# Single substitutions in a minibinder against an ABM domain-containing protein

The binder covers a surface where strands, helices and loops of the target meet, with hydrophobic side chains bordered by acidic and basic ones. The target is an ABM domain-containing protein from Actinomycetes, and the binder is a 94-residue helical miniprotein that engages it mainly through its third and fourth helices.

Target sequence: MANRLRIAVFYRAPETDPGAVERVYHEVSATMKGTAGLAGNELLHDVLDPAGYVVLSEWTDLAAFQAWDTSPGHRSTSPLDEFQDLDPARRKSFALWEVIAGY

Starting binder: HLTRRERIRRELIFAFQAAIEALRDDPELAEEAESLFRAVINSPHPDEKILRRLNRLAFRLAIYLLTEKDPTKAAILRRVAELMADYIAEAARD

Structure prediction before any mutation:
């Protein structure tokens, strides 16, 4: 039995358009409705950094995510890509976790 | 004297070559890696577009590594991914 996969992608809204990440997140998420194995899709706003955001997705397993990730439509550039957070302290604008326990 | 960014860039160039060969079984990912490798060679001072491409490739390699069973191949891909993260961090400080 495969564990659920959680994926975070970190974004930063530009000073000139503080609503950009929210707006584009909704546009992207509308296209993802009904995606097989997508168990969660949330936008998080950093309470300590007004420009910081995370799109947090949850997938039923790695195989479901890989099927979506390798589909022809997904391999194209996402409109969220331009907002990827390049903060040097973070080094990577993404994180991947397997869920190994919960209550 | 090479800066930290320039030293990481040199190591990244060599690591890219090994990674492209290691990715032969995924021609689309290998092609993306080769294209980005050329961009890194041609741009000693990468712009944000190149840095975001490096980050996207690092993400794709992280996914690839989740199921890679060959430890030699995994080590090659892990090294280039870590060098990309280091390079992004050093270049973004500029």
């Amino acid at each position: 039995m495969a564990n659920r996969l959680r994926i975070a992608v970190f974004y930063r809204a530009p000073e000139t358009d503080p609503g950009a990440v929210e707006r584009v997140y909704h546009e992207v998420s509308a296209t993802m409705k009904g995606t097989a194995g997508l168990a969660g899709n949330e936008l998080l706003h950093d309470v300590l950094d007004p420009a910081g955001y995370v799109v947090l997705s949850e997938w039923t397993d790695l195989a479901a995510f890989q099927a979506w990730d390798t589909s022809p439509g997904h391999r194209s550039t996402s409109p969220l890509d331009e907002f990827q957070d390049l903060d040097p302290a973070r080094r990577k604008s993404f994180a991947l976790w397997e869920v190994i326990a919960g209550y | 004297h090479l800066t930290r960014r320039e030293r990481i860039r040199r190591e990244l160039i060599f690591a890219f070559q090994a990674a492209i060969e290691a990715l032969r079984d995924d021609p689309e990912l290998a092609e993306e890696a080769e294209s980005l490798f050329r961009a890194v060679i041609n741009s000693p001072h990468p712009d944000e577009k190149i840095l975001r491409r490096l980050n996207r490739l690092a993400f794709r390699l992280a996914i690839y590594l989740l199921t890679e069973k060959d430890p030699t191949k995994a080590a090659i891909l892990r090294r280039v991914a870590e060098l990309m993260a280091d390079y992004i961090a050093e270049a973004a400080r500029d």

All structures and binding outcomes here are predictions, with no experimental measurement behind them. Each candidate carries one substitution in the incumbent, the best binder so far.

## N55F

Binder N55, in helix 3, hydrogen-bonds to target Q84 and S93 and lies against F94. The N55F mutant looks like a step backward in predicted binding. Phenylalanine contacts target L86, R91, K92 and S93 but forms no hydrogen bonds, suggesting that added surface cannot replace the amide's polar pairing.

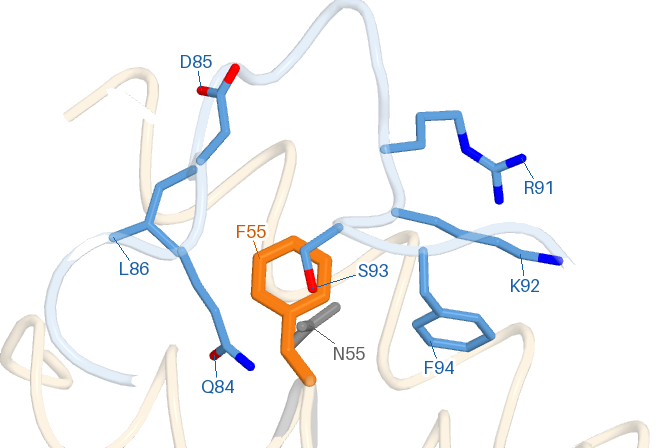
N55F near target Q84, L86 and S93, with the old side chain gray, the new one orange and target residues blue. In every panel, a dashed line is a polar contact in that particular model; some don't hold up in repeat predictions, and the text doesn't count them.

## R56K

Binder R56, in helix 3, forms a salt bridge with target D81. Relative to the incumbent, R56K strengthens the predicted association and is carried forward. Lysine keeps the bridge, rests against D81 and hydrogen-bonds to the backbone of target S76. Its compact charged tip may fit this loop better.

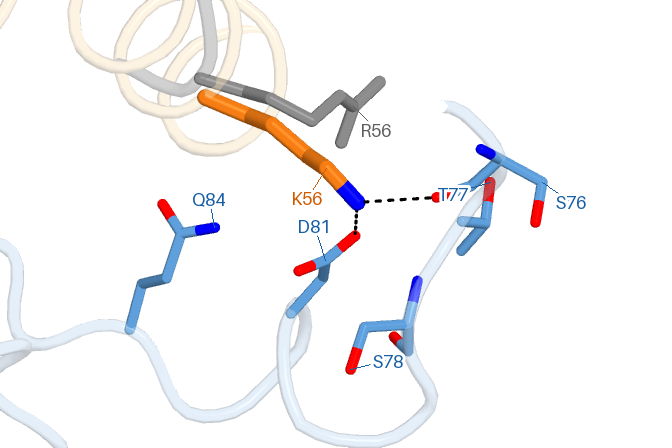
R56K beside target S76 and D81.

## E82D

Binder E82, in helix 4, forms salt bridges with target R91 and K92. The binder bearing E82D is predicted to hold the target as well as the incumbent, which stays. The shorter aspartate only grazes R91, so direct bridges appear dispensable, perhaps provided the negative charge remains.

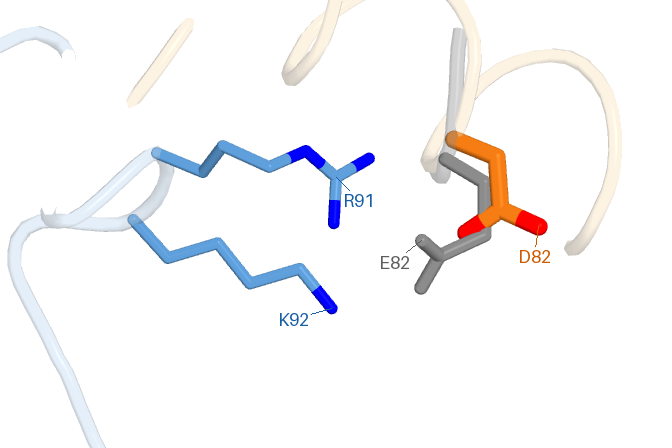
E82D beside target R91 and K92.

## K56E

Binder K56 engages target D81 and the S76 backbone. If K56E is introduced, computed binding stays about the same, and lysine is retained. Glutamate finds no stable partner, while binder L66 gains contact with target L5 and L96. Such shifts may compensate, but the result cautions against crediting lysine's earlier gain to charge.

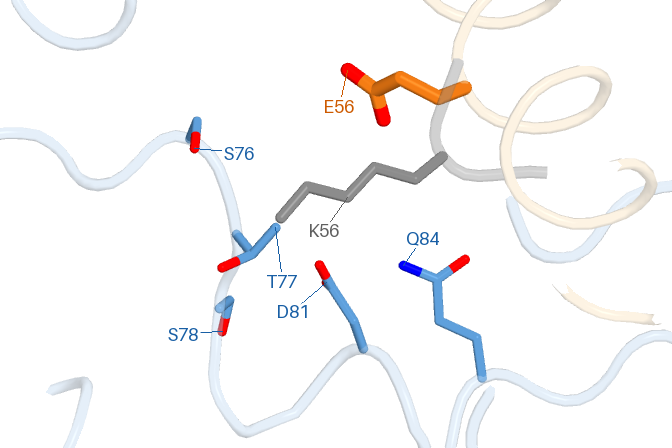
K56E near target S76 and D81.

## A89I

Binder A89, in helix 4, sits against target P88 and R91. The A89I mutant is predicted to be a poorer binder. Isoleucine keeps these partners, but binder A92 and R93 leave target P88, and binder E82 loses its bridge to target K92. The branched side chain probably pushes helix and loop apart.

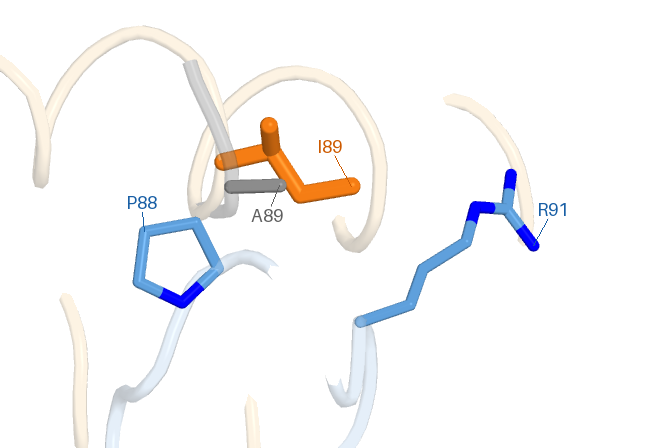
A89I beside target P88 and R91.

## A92H

Binder A92, one turn further along, touches target P88. Relative to the incumbent, A92H weakens the modelled association. Histidine additionally reaches target L86, but binder E48 loses that leucine and binder A89 loses target R91. The ring may crowd its neighbours off the loop.

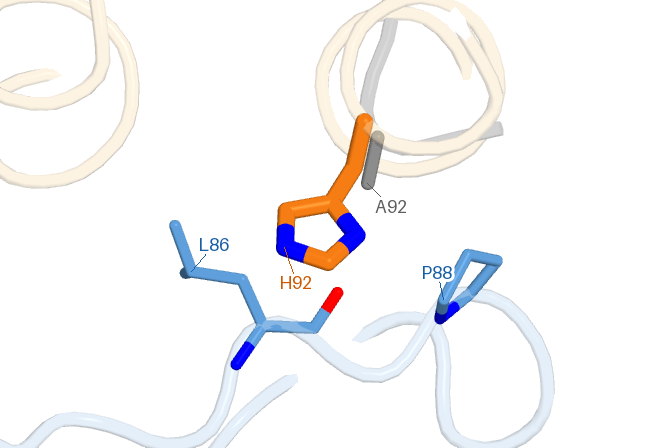
A92H beside target L86 and P88.

## A85Y

Binder A85, in helix 4, lies against target R91 and K92. The binder bearing A85Y is expected to bind about as well as the incumbent, and is not adopted. Tyrosine extends to target F94, while binder N55 loses its hold on the target S93 backbone. Gain and loss plausibly cancel.

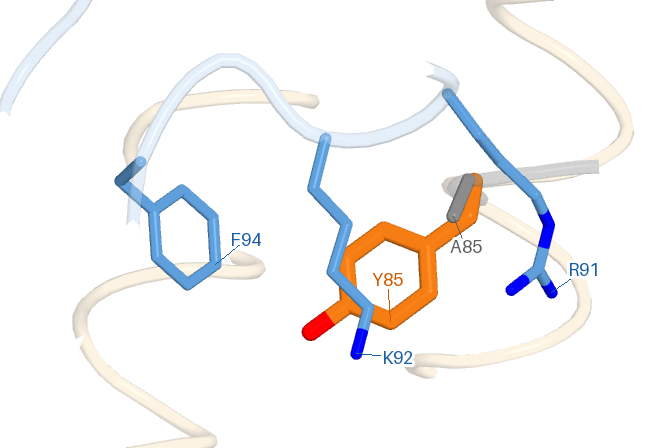
A85Y among target R91, K92 and F94.

## A89S

Binder A89 again faces target P88 and R91. With A89S introduced, predicted binding is essentially unchanged, and alanine stays. Serine preserves the contacts and adds a hydrogen bond to the P88 backbone. Taken with isoleucine, this suggests that small size matters more here than polarity.

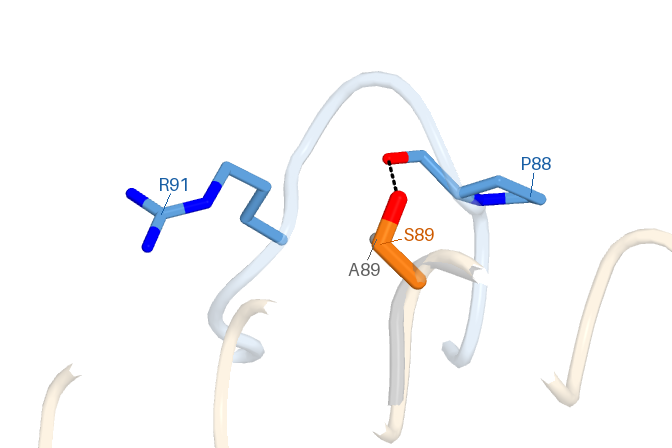
A89S beside target P88 and R91.

## L29K

Binder L29, in helix 2, just brushes target R75. The L29K mutant looks like a wash in the predictions and is set aside. Lysine makes no lasting target contact, consistent with a peripheral position. Binder N55 and A58 also lose contacts, without evident cost.

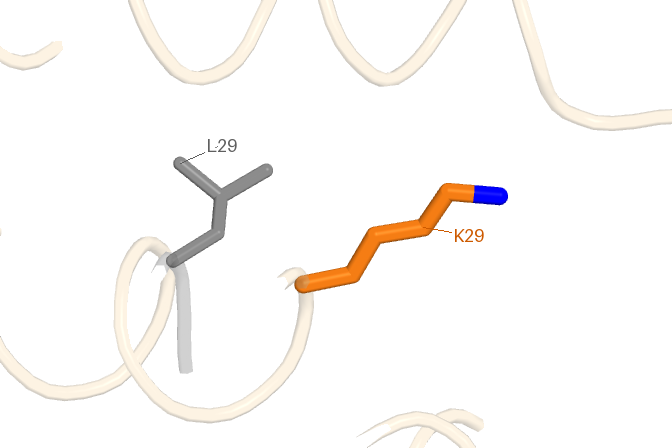
L29K, with the old binder overlaid on the new pose and no target residue close enough to draw.

## D86P

Binder D86, in helix 4, forms a salt bridge with target R91. Relative to the incumbent, D86P weakens the computed association. Proline has no persistent partner, and binder E48 and L51 lose target L86. Both the missing charge and proline's distortion of the helix could contribute.

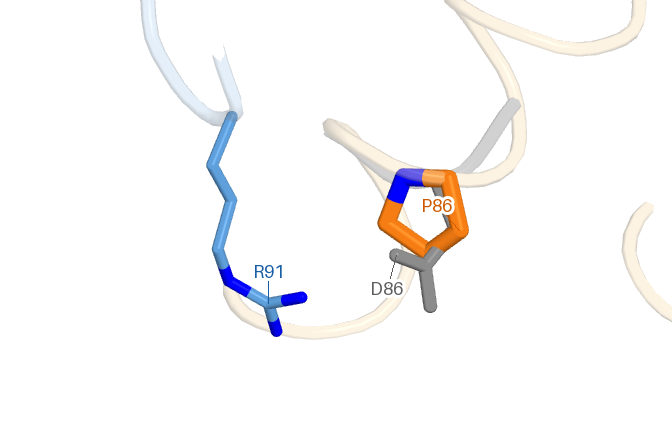
D86P near target R91.

## A85V

Binder A85 presents only a methyl group to target R91 and K92. The binder bearing A85V is predicted to grip less well than the incumbent. Valine gains no new partner, and the hydrogen bond from binder N55 to the target S93 backbone disappears. It seems to share tyrosine's cost without the compensating reach.

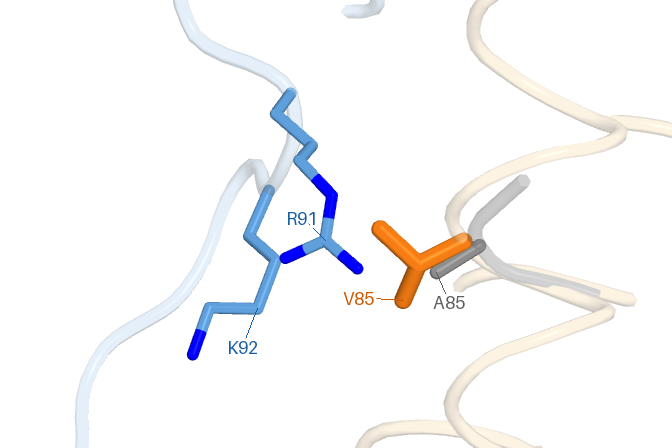
A85V beside target R91 and K92.

## E82R

Binder E82 pairs with the basic target residues R91 and K92. If E82R is introduced, binding is expected to weaken. Arginine makes only marginal contact with R91. Since aspartate also lost the bridges yet was tolerated, charge repulsion is the likelier cause.

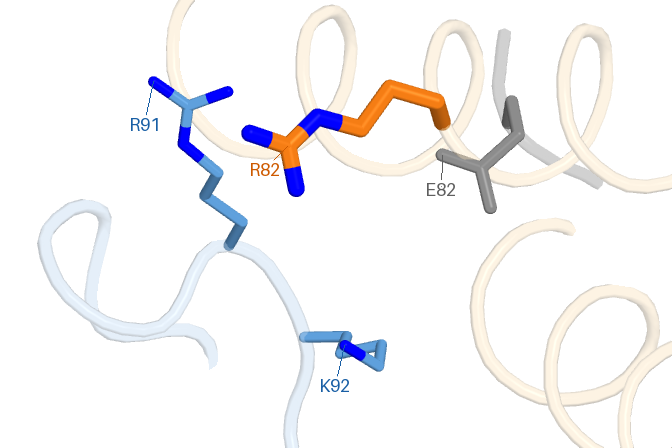
E82R near target R91 and K92.

## A58D

Binder A58, in helix 3, rests against target F94. The A58D mutant looks like an improvement in predicted binding and becomes the incumbent, retaining K56. Aspartate maintains the F94 contact and forms a salt bridge with target K92, apparently exploiting a charge that alanine could not pair with.

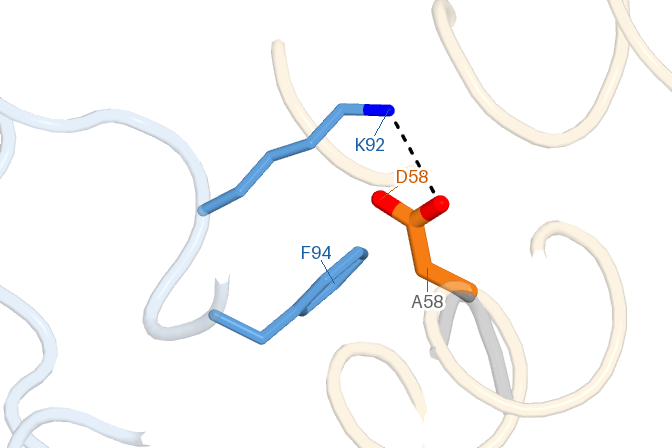
A58D beside target K92 and F94.

## F59W

Binder F59, in helix 3, nestles among target I7, F65, F94 and L96. Relative to the incumbent, F59W weakens the predicted association. Tryptophan hydrogen-bonds to target D69 but loses L96, and binder E48 and L51 leave target L86. The larger ring probably fits the hydrophobic patch less well.

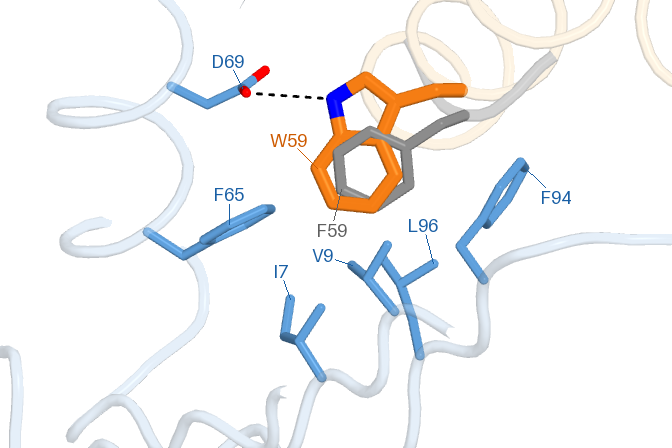
F59W among target I7, F65, D69, F94 and L96.

## A85Q

Binder A85 still adjoins target R91 and K92. The binder bearing A85Q is modelled as binding less well than the incumbent. Glutamine keeps the same partners, while binder N55 loses its bond to the target S93 backbone and binder E48 and L51 lose target L86. A flexible polar side chain apparently does not relieve the disturbance.

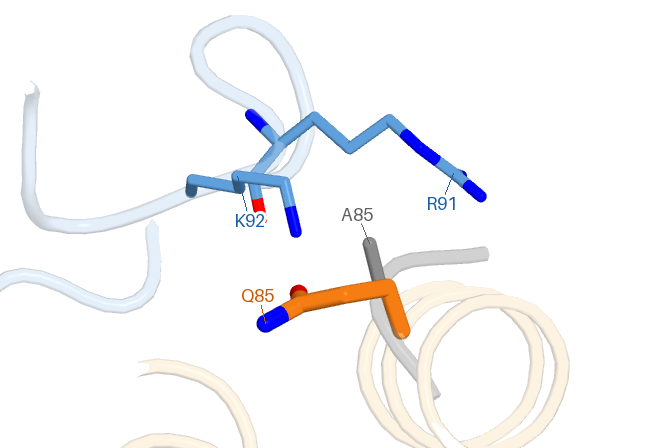
A85Q beside target R91 and K92.

## E48F

Binder E48, early in helix 3, leans on target L86. With E48F introduced, computed binding stays about level, so glutamate remains. Phenylalanine touches the same leucine, and binder I88 joins it, while binder N55 loses a hydrogen bond to target S93. Extra hydrophobicity seems to bring no net benefit here.

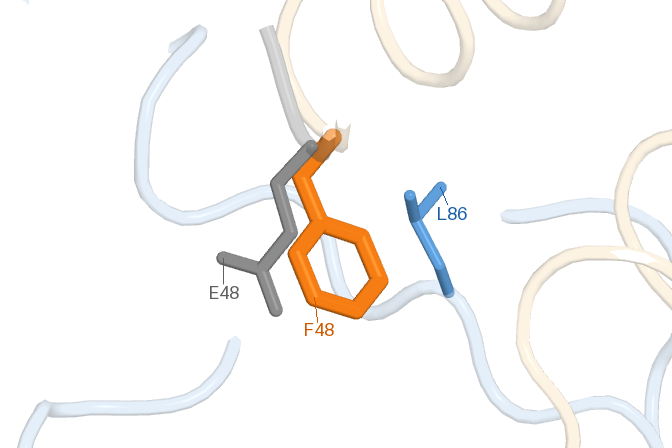
E48F beside target L86.

## R60H

Binder R60, in helix 3, lies against target R75, bringing like charges together. The R60H mutant is predicted to be an improvement and joins K56 and D58 in the incumbent. Histidine stays against R75 and hydrogen-bonds to target D69, while binder L29 settles against R75. Being mostly uncharged, histidine probably relieves repulsion as well as adding a bond.

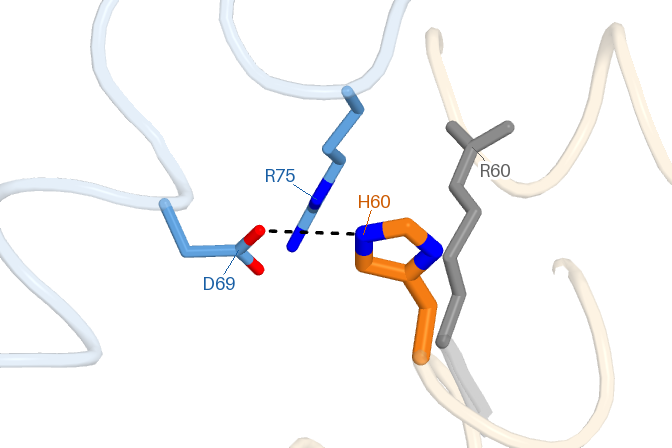
R60H beside target D69 and R75.

## A85L

Binder A85 remains against target R91 and K92. Relative to the incumbent, A85L weakens the modelled association. Leucine finds no further partner. Binder N55 trades its bond to the target S93 backbone for another to that serine, and binder E48 and L51 lose target L86. Added bulk again seems to unsettle nearby contacts without reaching target F94.

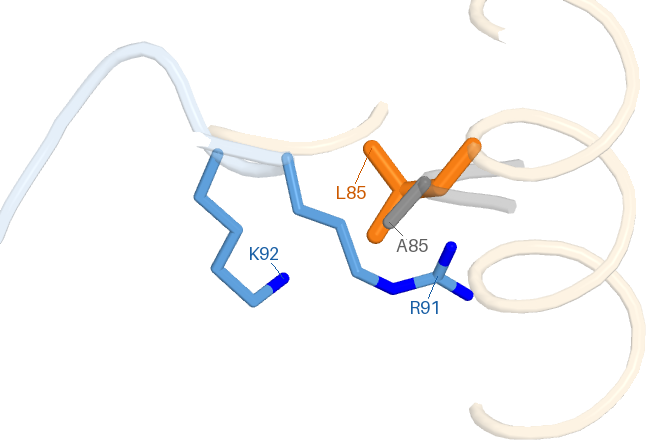
A85L beside target R91 and K92.

## The R56K/A58D/R60H binder

The best design combines R56K/A58D/R60H. It is predicted to bind far better than the starting binder, and its interface is modelled with confidence.

Final binder: HLTRRERIRRELIFAFQAAIEALRDDPELAEEAESLFRAVINSPHPDEKILRRLNKLDFHLAIYLLTEKDPTKAAILRRVAELMADYIAEAARD

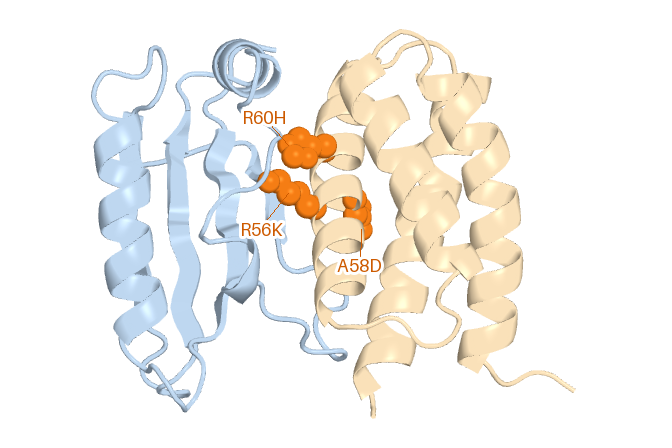
The final complex, with the target pale blue, the binder pale orange and side chains that differ from the start as orange spheres.

## What the target wants from a binder

The predictions favor a hydrophobic centre on helix 3, with phenylalanine rather than tryptophan at binder position 59, facing target I7, F65, F94 and L96. Binder A62, I63 and L66 extend this centre and binder R52 bonds to the target backbone, although none of these was varied. Position 55 favors hydrogen-bonding asparagine over phenylalanine.

Around the centre, the models favor acidic residues at binder positions 58, 82 and 86, facing target R91 and K92, and histidine at 60, between target D69 and R75. Lysine is preferred to arginine at binder position 56, though glutamate does about as well. Binder positions 29 and 48 tolerate the substitutions tried.

Where helix 4 meets the target loop, small residues are favored: alanine at binder positions 85 and 92, and alanine or serine at 89. Among larger residues tried at these positions, only tyrosine at 85 breaks even. The predictions argue against other added bulk there, against proline at binder position 86, and against arginine at binder positions 60 and 82, where it faces the target's own positive charges.